The target is a response regulator from Spirulina subsalsa.

Target sequence: MSQVLIIDQSPSFRQKLASLLQSCNCSVVEAEDGLEAQVKFAEHLPDLVITDTIVPSLNGYQFCTWLRNHPHWNQVPVVFCSNRNTEFDRMWGLKKGANAYVVKSAMSQELPPILAILLRSGMQVKQVA

Starting binder sequence: MTKREEVLEKLKEAREKVKGKSEEAQKIYLSNLEVIEEMLDMMDDDDFEFVKKFLDKLLKELS

The predicted pose of the binder on its target:
Amino acid sequence: MSQVLIIDQSPSFRQKLASLLQSCNCSVVEAEDGLEAQVKFAEHLPDLVITDTIVPSLNGYQFCTWLRNHPHWNQVPVVFCSNRNTEFDRMWGLKKGANAYVVKSAMSQELPPILAILLRSGMQVKQVA
Amino acid sequence: MTKREEVLEKLKEAREKVKGKSEEAQKIYLSNLEVIEEMLDMMDDDDFEFVKKFLDKLLKELS
């Protein structure tokens, strides 16, 4: 069973996302800010991260950069899941090394196929349509 | 002029050009400009170069 770290400051959104992930046979670790997320990542070593773009202390973009600069964790898939839906947000997320960008309003439709691709062993997934 | 200052100048120019567009187009362009403005303080020089290219694309579209 794959383990997913979710990073979002909203408890109600984390519950909604966790329920979706459980329906995809994923276990969930939760964090409400970027600093907590770093600690929990090191403790749990999740297979994938889903993060909002803006969270307290260390935002989602900075968290992604931290992973990409890590000698052992630089290939862990990162998906942004955010209410922000600008072209810039999407391009910026990709520049920072994220594997996909999903708008929260579309997550029920878009996230399951993305997870299937990103959690498959041996797949390269920098371009998820 | 610093790379940050170059980005700020392009943001100002883009905001002026957006005023001449339809209400729907204004929403789209202004949303992008606002995100960039919110993130300026966390950008390094490579980030500013990326943003300048993005803004140059927007300015061409707004022309």

Every structure and effect described here is a computational prediction, judged at the binding interface, and none has been measured.

## Variant 1: V51L

How would you characterise the impact of the binder substitution V51L on the bound state?

Prediction: The bound state is destabilised.

In the starting design, V51 sits in the binder's third helix and rests against the target's F88. With leucine there, the binder has no reliably predicted placement. Leucine is also hydrophobic but reaches further, so the space beside F88 may be too tight for it. The starting sequence remains the working design.

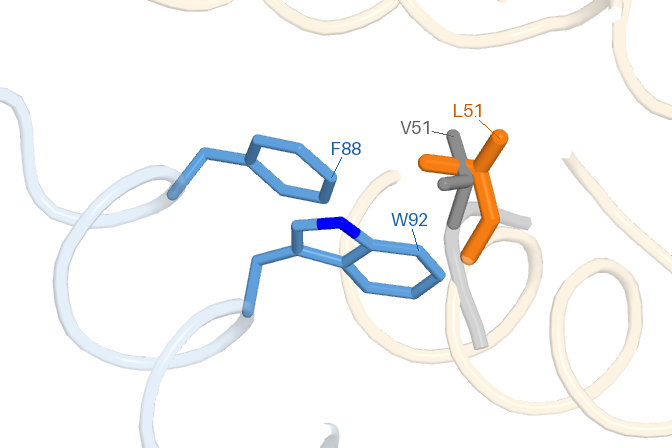
V51L beside target F88 and W92, with the old side chain in gray, the new one in orange and target residues in blue. Each close-up shows one of several predicted models, with close polar atoms joined by dashes; the text follows the consensus of the predictions, so the two can differ.

## Variant 2: K57R

Does K57R render the binder less effective at binding the target?

Prediction: No, more effective.

K57, further along helix 3, forms a salt bridge with the target's E87. Arginine keeps that bridge, while elsewhere the binder's M39 loses touch with target W92. Arginine's broad, flat charged group may pair better with the carboxylate, though the contacts alone don't explain the gain. K57R joins the working design.

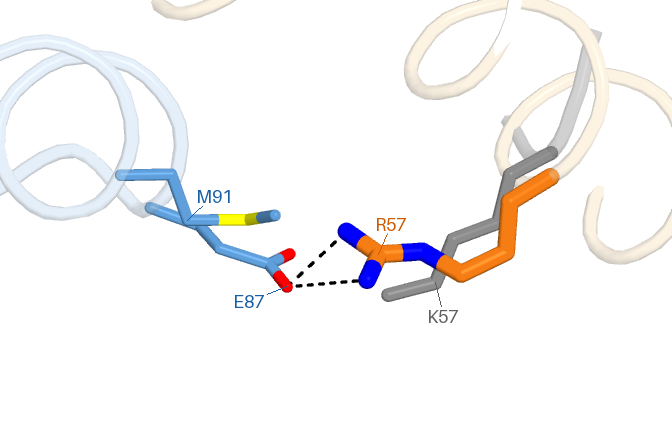
K57R with target E87 and M91.

## Variant 3: F54H

Would dropping F54H from the panel mean missing a better binder?

Prediction: No, drop it; binding declines sharply.

F54, in helix 3, lies against the target's E87, F88 and M91. Histidine keeps a flat ring, but a smaller and more polar one, and the modelled complex becomes uncertain. This largely greasy patch probably favours a nonpolar partner. F54 stays.

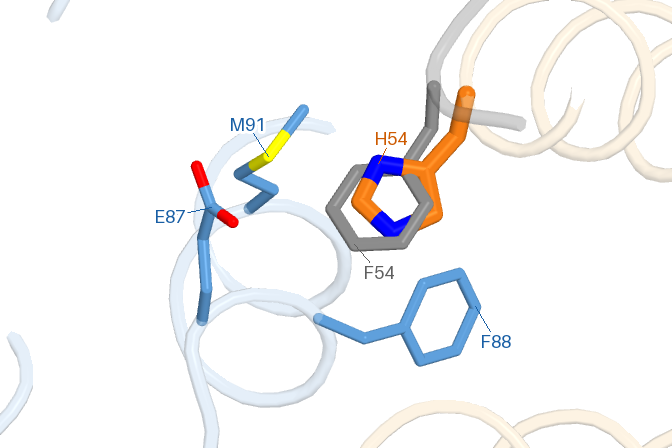
F54H with target E87, F88 and M91.

## Variant 4: M43F

What does M43F do to binding?

Prediction: It leaves binding about the same.

M43, in the loop between the binder's second and third helices, touches target W92. Phenylalanine keeps that contact and also reaches target F88, and the binder's M39 returns to W92. However, binder V35 parts from target R84, and binder D47 loses its salt bridge to target K95. The gains and losses may simply cancel, and the working design keeps M43.

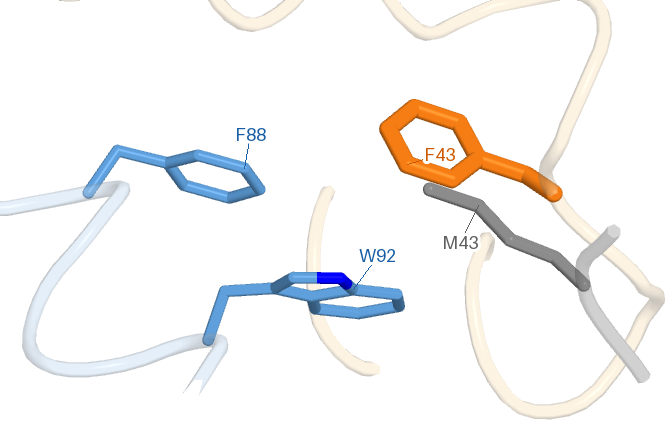
M43F with target F88 and W92.

## Variant 5: E38N

How does E38N affect the bound state?

Prediction: The bound state is destabilised.

E38, in helix 2, makes a salt bridge with R84 on a target loop. Asparagine is shorter and uncharged, and it finds no lasting partner on the target. The binder's M39 regains target W92, but that apparently cannot make up for the lost charge pair. E38 is retained.

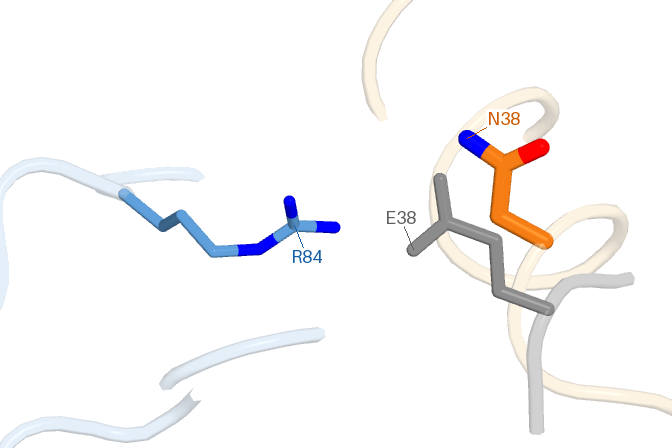
E38N with target R84.

## Variant 6: F54I

Does F54I make the binder less effective?

Prediction: Yes, far less effective.

Isoleucine replaces the ring that meets target E87, F88 and M91 with a branched aliphatic group, and no dependable binding arrangement emerges. Since isoleucine is thoroughly nonpolar, hydrophobicity alone seems insufficient here. The ring's shape probably matters too, and F54 remains.

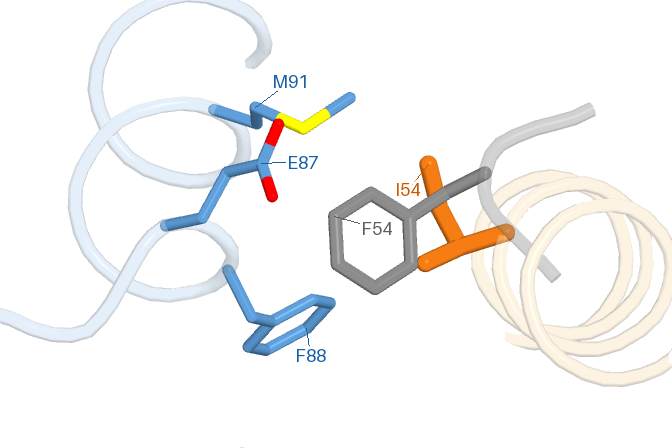
F54I with target E87, F88 and M91.

## Variant 7: V35Y

If we skip V35Y, do we miss a better binder?

Prediction: No, skip it; binding falls steeply.

V35, in helix 2, is tucked against the target's R84, F88 and D89. With tyrosine, it is unclear how the binder would sit on the target. A likely reason is that the helix passes too close to this surface to accommodate a large ring. The working design is unchanged.

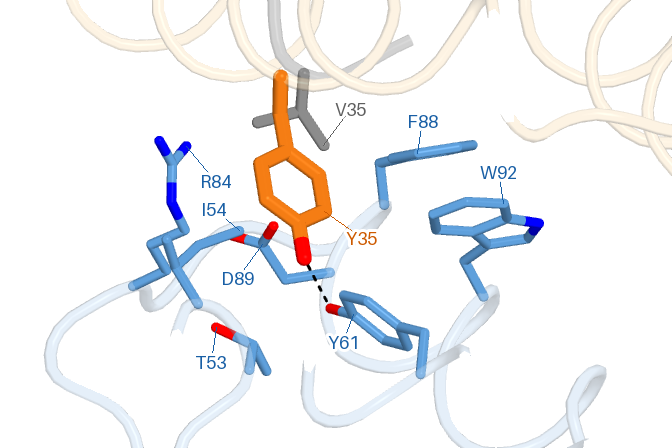
V35Y among target T53, I54, Y61, R84, F88, D89 and W92.

## Variant 8: F50Y

What effect does F50Y have on binding?

Prediction: It impairs binding.

F50, in helix 3, nestles among the target's F88, M91, W92 and K95. Tyrosine adds only a hydroxyl, yet the complex can no longer be modelled with confidence. That polar tip may crowd the site, or be buried without a hydrogen-bonding partner. F50 stays.

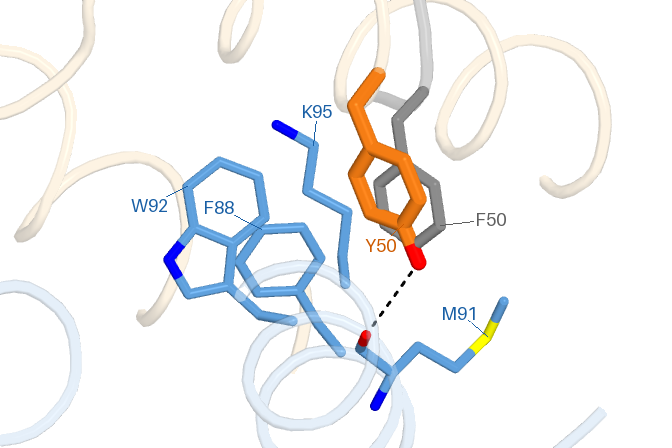
F50Y with target F88, M91, W92 and K95.

## Variant 9: V51Y

How would you describe the impact of V51Y on the bound state?

Prediction: The bound state is strongly destabilised.

In the working design, V51 touches both F88 and W92 of the target. Tyrosine, like leucine, leaves the binder's position unresolved, and the penalty is larger. Taken together, the two variants suggest a snug space that tolerates added bulk poorly. V51 is kept.

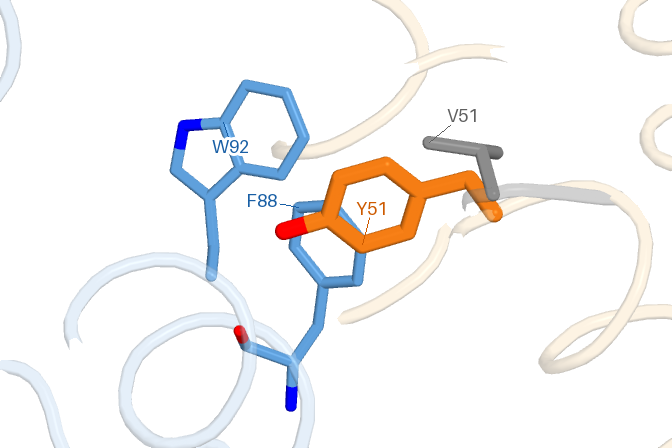
V51Y laid onto the earlier design's pose, beside target F88 and W92.

## Variant 10: F54N

Is the binder less effective with F54N?

Prediction: Yes, much less effective.

Asparagine puts a small polar amide where the ring covered target E87, F88 and M91, and the prediction yields no trustworthy complex. It gives up both flat bulk and nonpolar character, probably leaving the target's F88 and M91 poorly covered. The substitution is not carried forward.

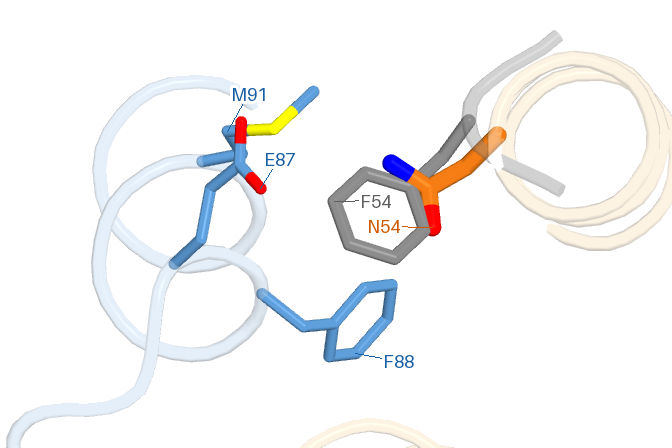
F54N with target E87, F88 and M91.

## Variant 11: N32H

Would leaving out N32H cost us a better binder?

Prediction: No, leave it out; binding is much weaker.

N32, in helix 2, touches target T86 and hydrogen-bonds to the backbone of target E87 and F88. With histidine, the binder has no well-defined position. Backbone groups offer little room for adjustment, so a bulkier ring probably cannot reproduce the amide's geometry. N32 stays.

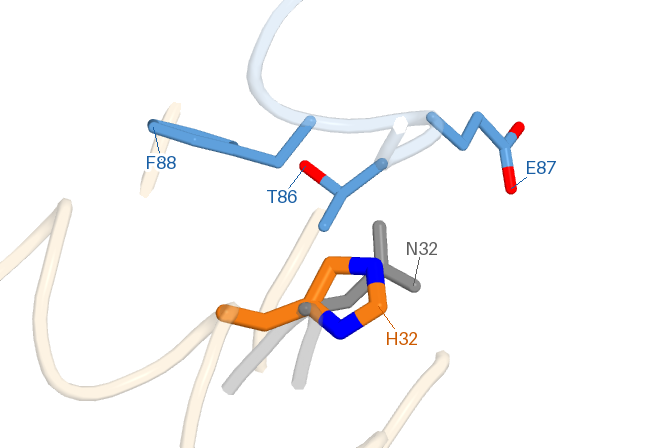
N32H with target T86, E87 and F88.

## Variant 12: F54V

What does F54V do to binding?

Prediction: It impairs binding.

Valine is probably too short to replace the ring against target E87, F88 and M91, and the binding mode is again uncertain. The decline is milder than with isoleucine, which the contacts don't explain, so these results are no simple ladder of size. F54 is retained.

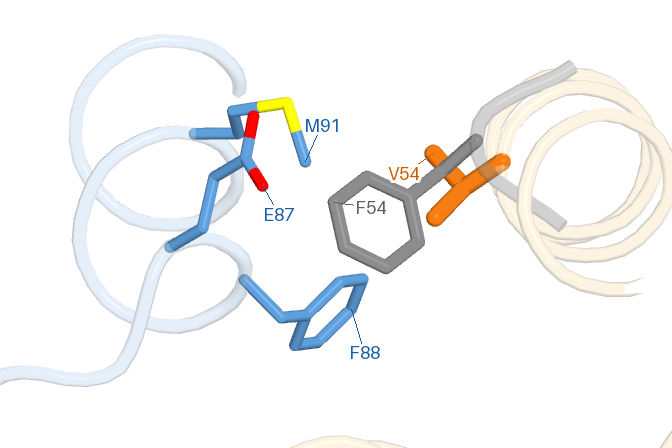
F54V with target E87, F88 and M91.

## Variant 13: M39Q

What impact does M39Q have on the bound state?

Prediction: The bound state is greatly stabilised.

In the working design, M39 of helix 2 contacts only target Y61. Glutamine lies against both Y61 and W92. Methionine also reached W92 in the M43F and E38N variants without a net gain, so that contact may not be the whole explanation. Glutamine has a similar length but a polar tip, which could suit a partly exposed spot beside these aromatic rings. M39Q joins K57R in the working design.

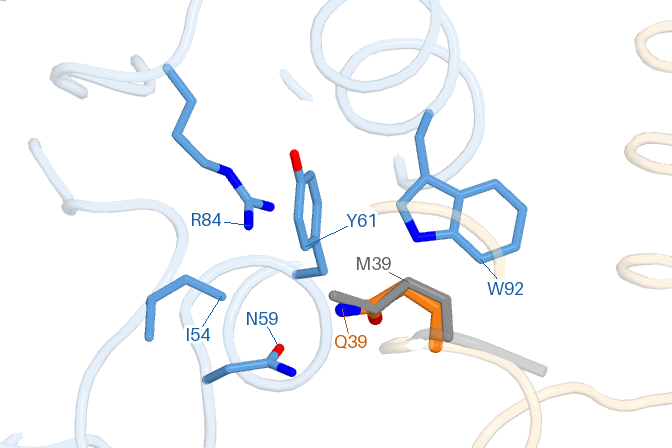
M39Q among target I54, N59, Y61, R84 and W92.

## Variant 14: N32D

Does N32D reduce the binder's effectiveness?

Prediction: Yes, it is less effective.

N32 now touches target T86 and F88 while hydrogen-bonding to the backbone of target E87 and F88. Aspartate still touches F88 and hydrogen-bonds to T86, but the backbone bonds disappear. It has nearly the same shape, so its negative charge near E87, or its inability to donate a hydrogen bond, may be responsible. As with histidine, the neutral amide appears hard to replace, and N32 stays.

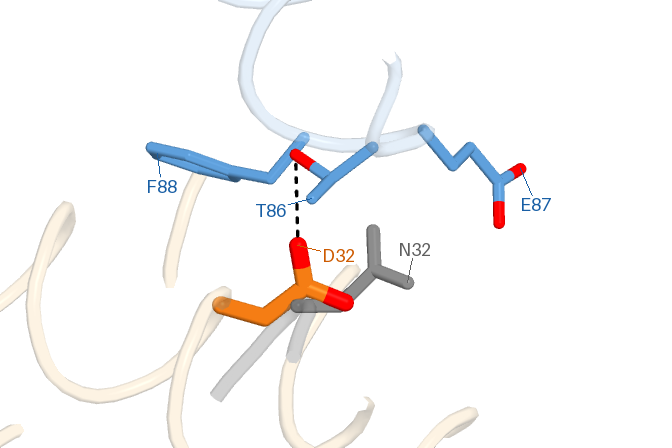
N32D with target T86, E87 and F88.

## Variant 15: F54Y

Would passing over F54Y mean missing a better binder?

Prediction: No, pass it over; binding declines.

Tyrosine preserves phenylalanine's contacts with target F88 and M91, and it hydrogen-bonds to target E87 where phenylalanine simply rested against it. The new bond brings no net benefit, perhaps because the hydroxyl must shed water or shifts the ring. Phenylalanine outperforms every replacement tried here and remains in place.

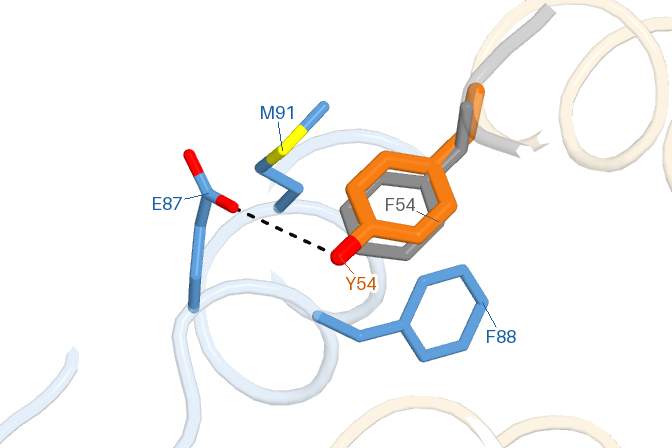
F54Y with target E87, F88 and M91.

## Variant 16: M43T

How does M43T change binding?

Prediction: It impairs binding.

Methionine reaches from the binder's loop onto target W92, whereas the shorter, more polar threonine only grazes it. Since phenylalanine was tolerated, this position seems to need a nonpolar side chain long enough to cover the tryptophan. M43 is kept.

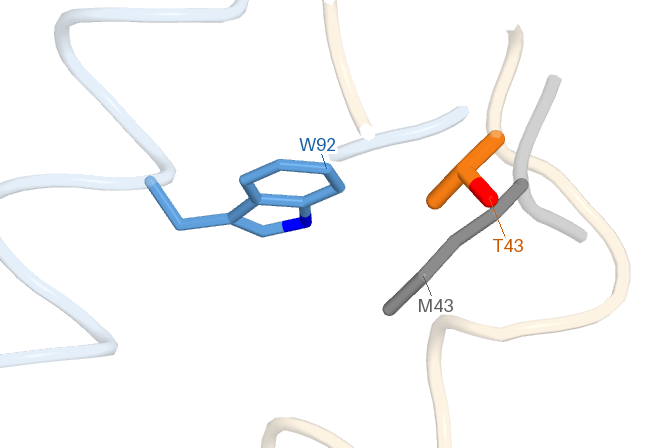
M43T with target W92.

## Variant 17: F50S

How would you characterise the effect of F50S on the bound state?

Prediction: The bound state is severely destabilised.

In the current working design, F50 contacts target M91, W92 and K95. Serine retains only K95, abandoning the hydrophobic partners. Together with the tyrosine result, this suggests a site suited to a large ring with no polar tip. F50 stays.

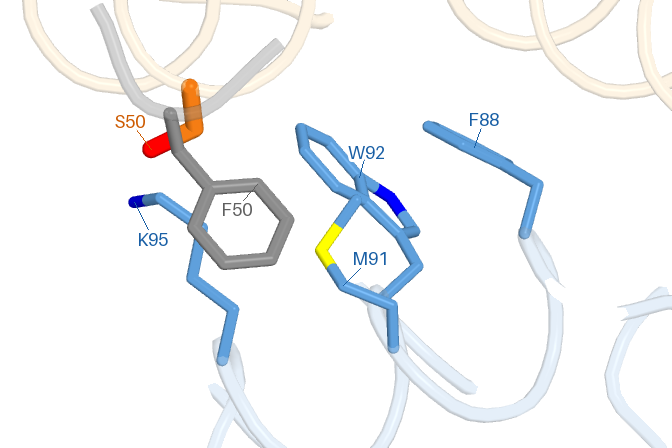
F50S with target F88, M91, W92 and K95.

## Variant 18: V35A

Does V35A leave the binder less effective?

Prediction: No, more effective.

Valine touches target R84, F88 and D89, while alanine touches only F88. The binder's N32 also stops resting against F88, though it keeps its backbone hydrogen bonds. Having fewer contacts does not itself explain the gain, but the large penalty for tyrosine fits a cramped site where a small side chain lets the helix settle. Alanine also favours helix formation more than valine does. V35A enters the working design.

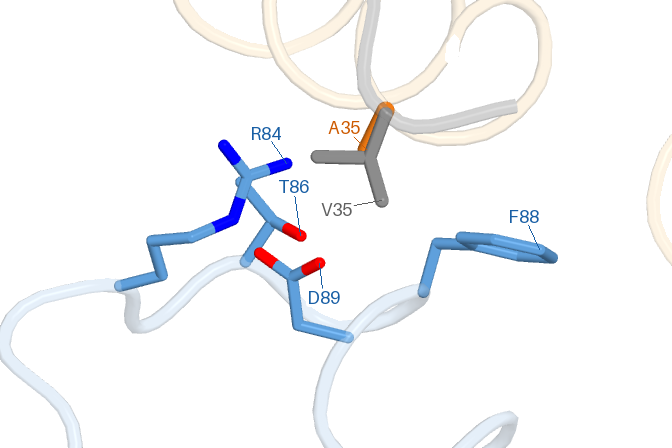
V35A with target R84, T86, F88 and D89.

## The final design

The best design overall is V35A/M39Q/K57R. It is predicted to bind far better than the starting sequence, with a confidently modelled interface.

Final binder sequence: MTKREEVLEKLKEAREKVKGKSEEAQKIYLSNLEAIEEQLDMMDDDDFEFVKKFLDRLLKELS

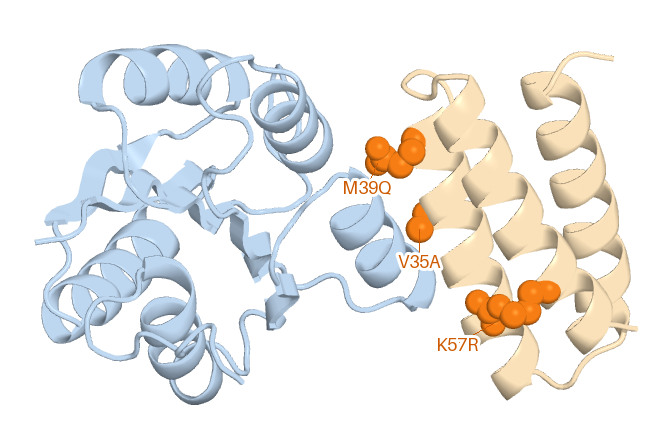
The whole final complex, with the target in pale blue, the binder in pale orange and the side chains that differ from the start as orange spheres.

## What this target wants

The predictions favour close-fitting nonpolar cover for the target's helical patch of F88, M91 and W92. On the binder, that means phenylalanine at 50 and 54, a compact valine at 51, and methionine or phenylalanine at 43. Position 35 does best with a small alanine against F88, which the binder's untested I36 also touches.

Around this core, the predictions favour specific polar groups. Binder N32 supplies a neutral amide for the backbone of target E87 and F88, and Q39, the source of the largest predicted gain, lies against target Y61 and W92. Binder E38 pairs with target R84, and binder R57 with target E87. The final model also has binder D46 bridging to target K95, D47 bridging to K95 and K96, and M42 touching target Q62, though none of these binder positions was varied.

The changes predicted to weaken binding are added bulk at 35 or 51, smaller side chains or an added hydroxyl at 50 or 54, a short polar residue at 43, histidine or aspartate at 32, and loss of the acid at 38. An extra contact or hydrogen bond is no guarantee of improvement, and on this surface the fit of each side chain appears to matter more.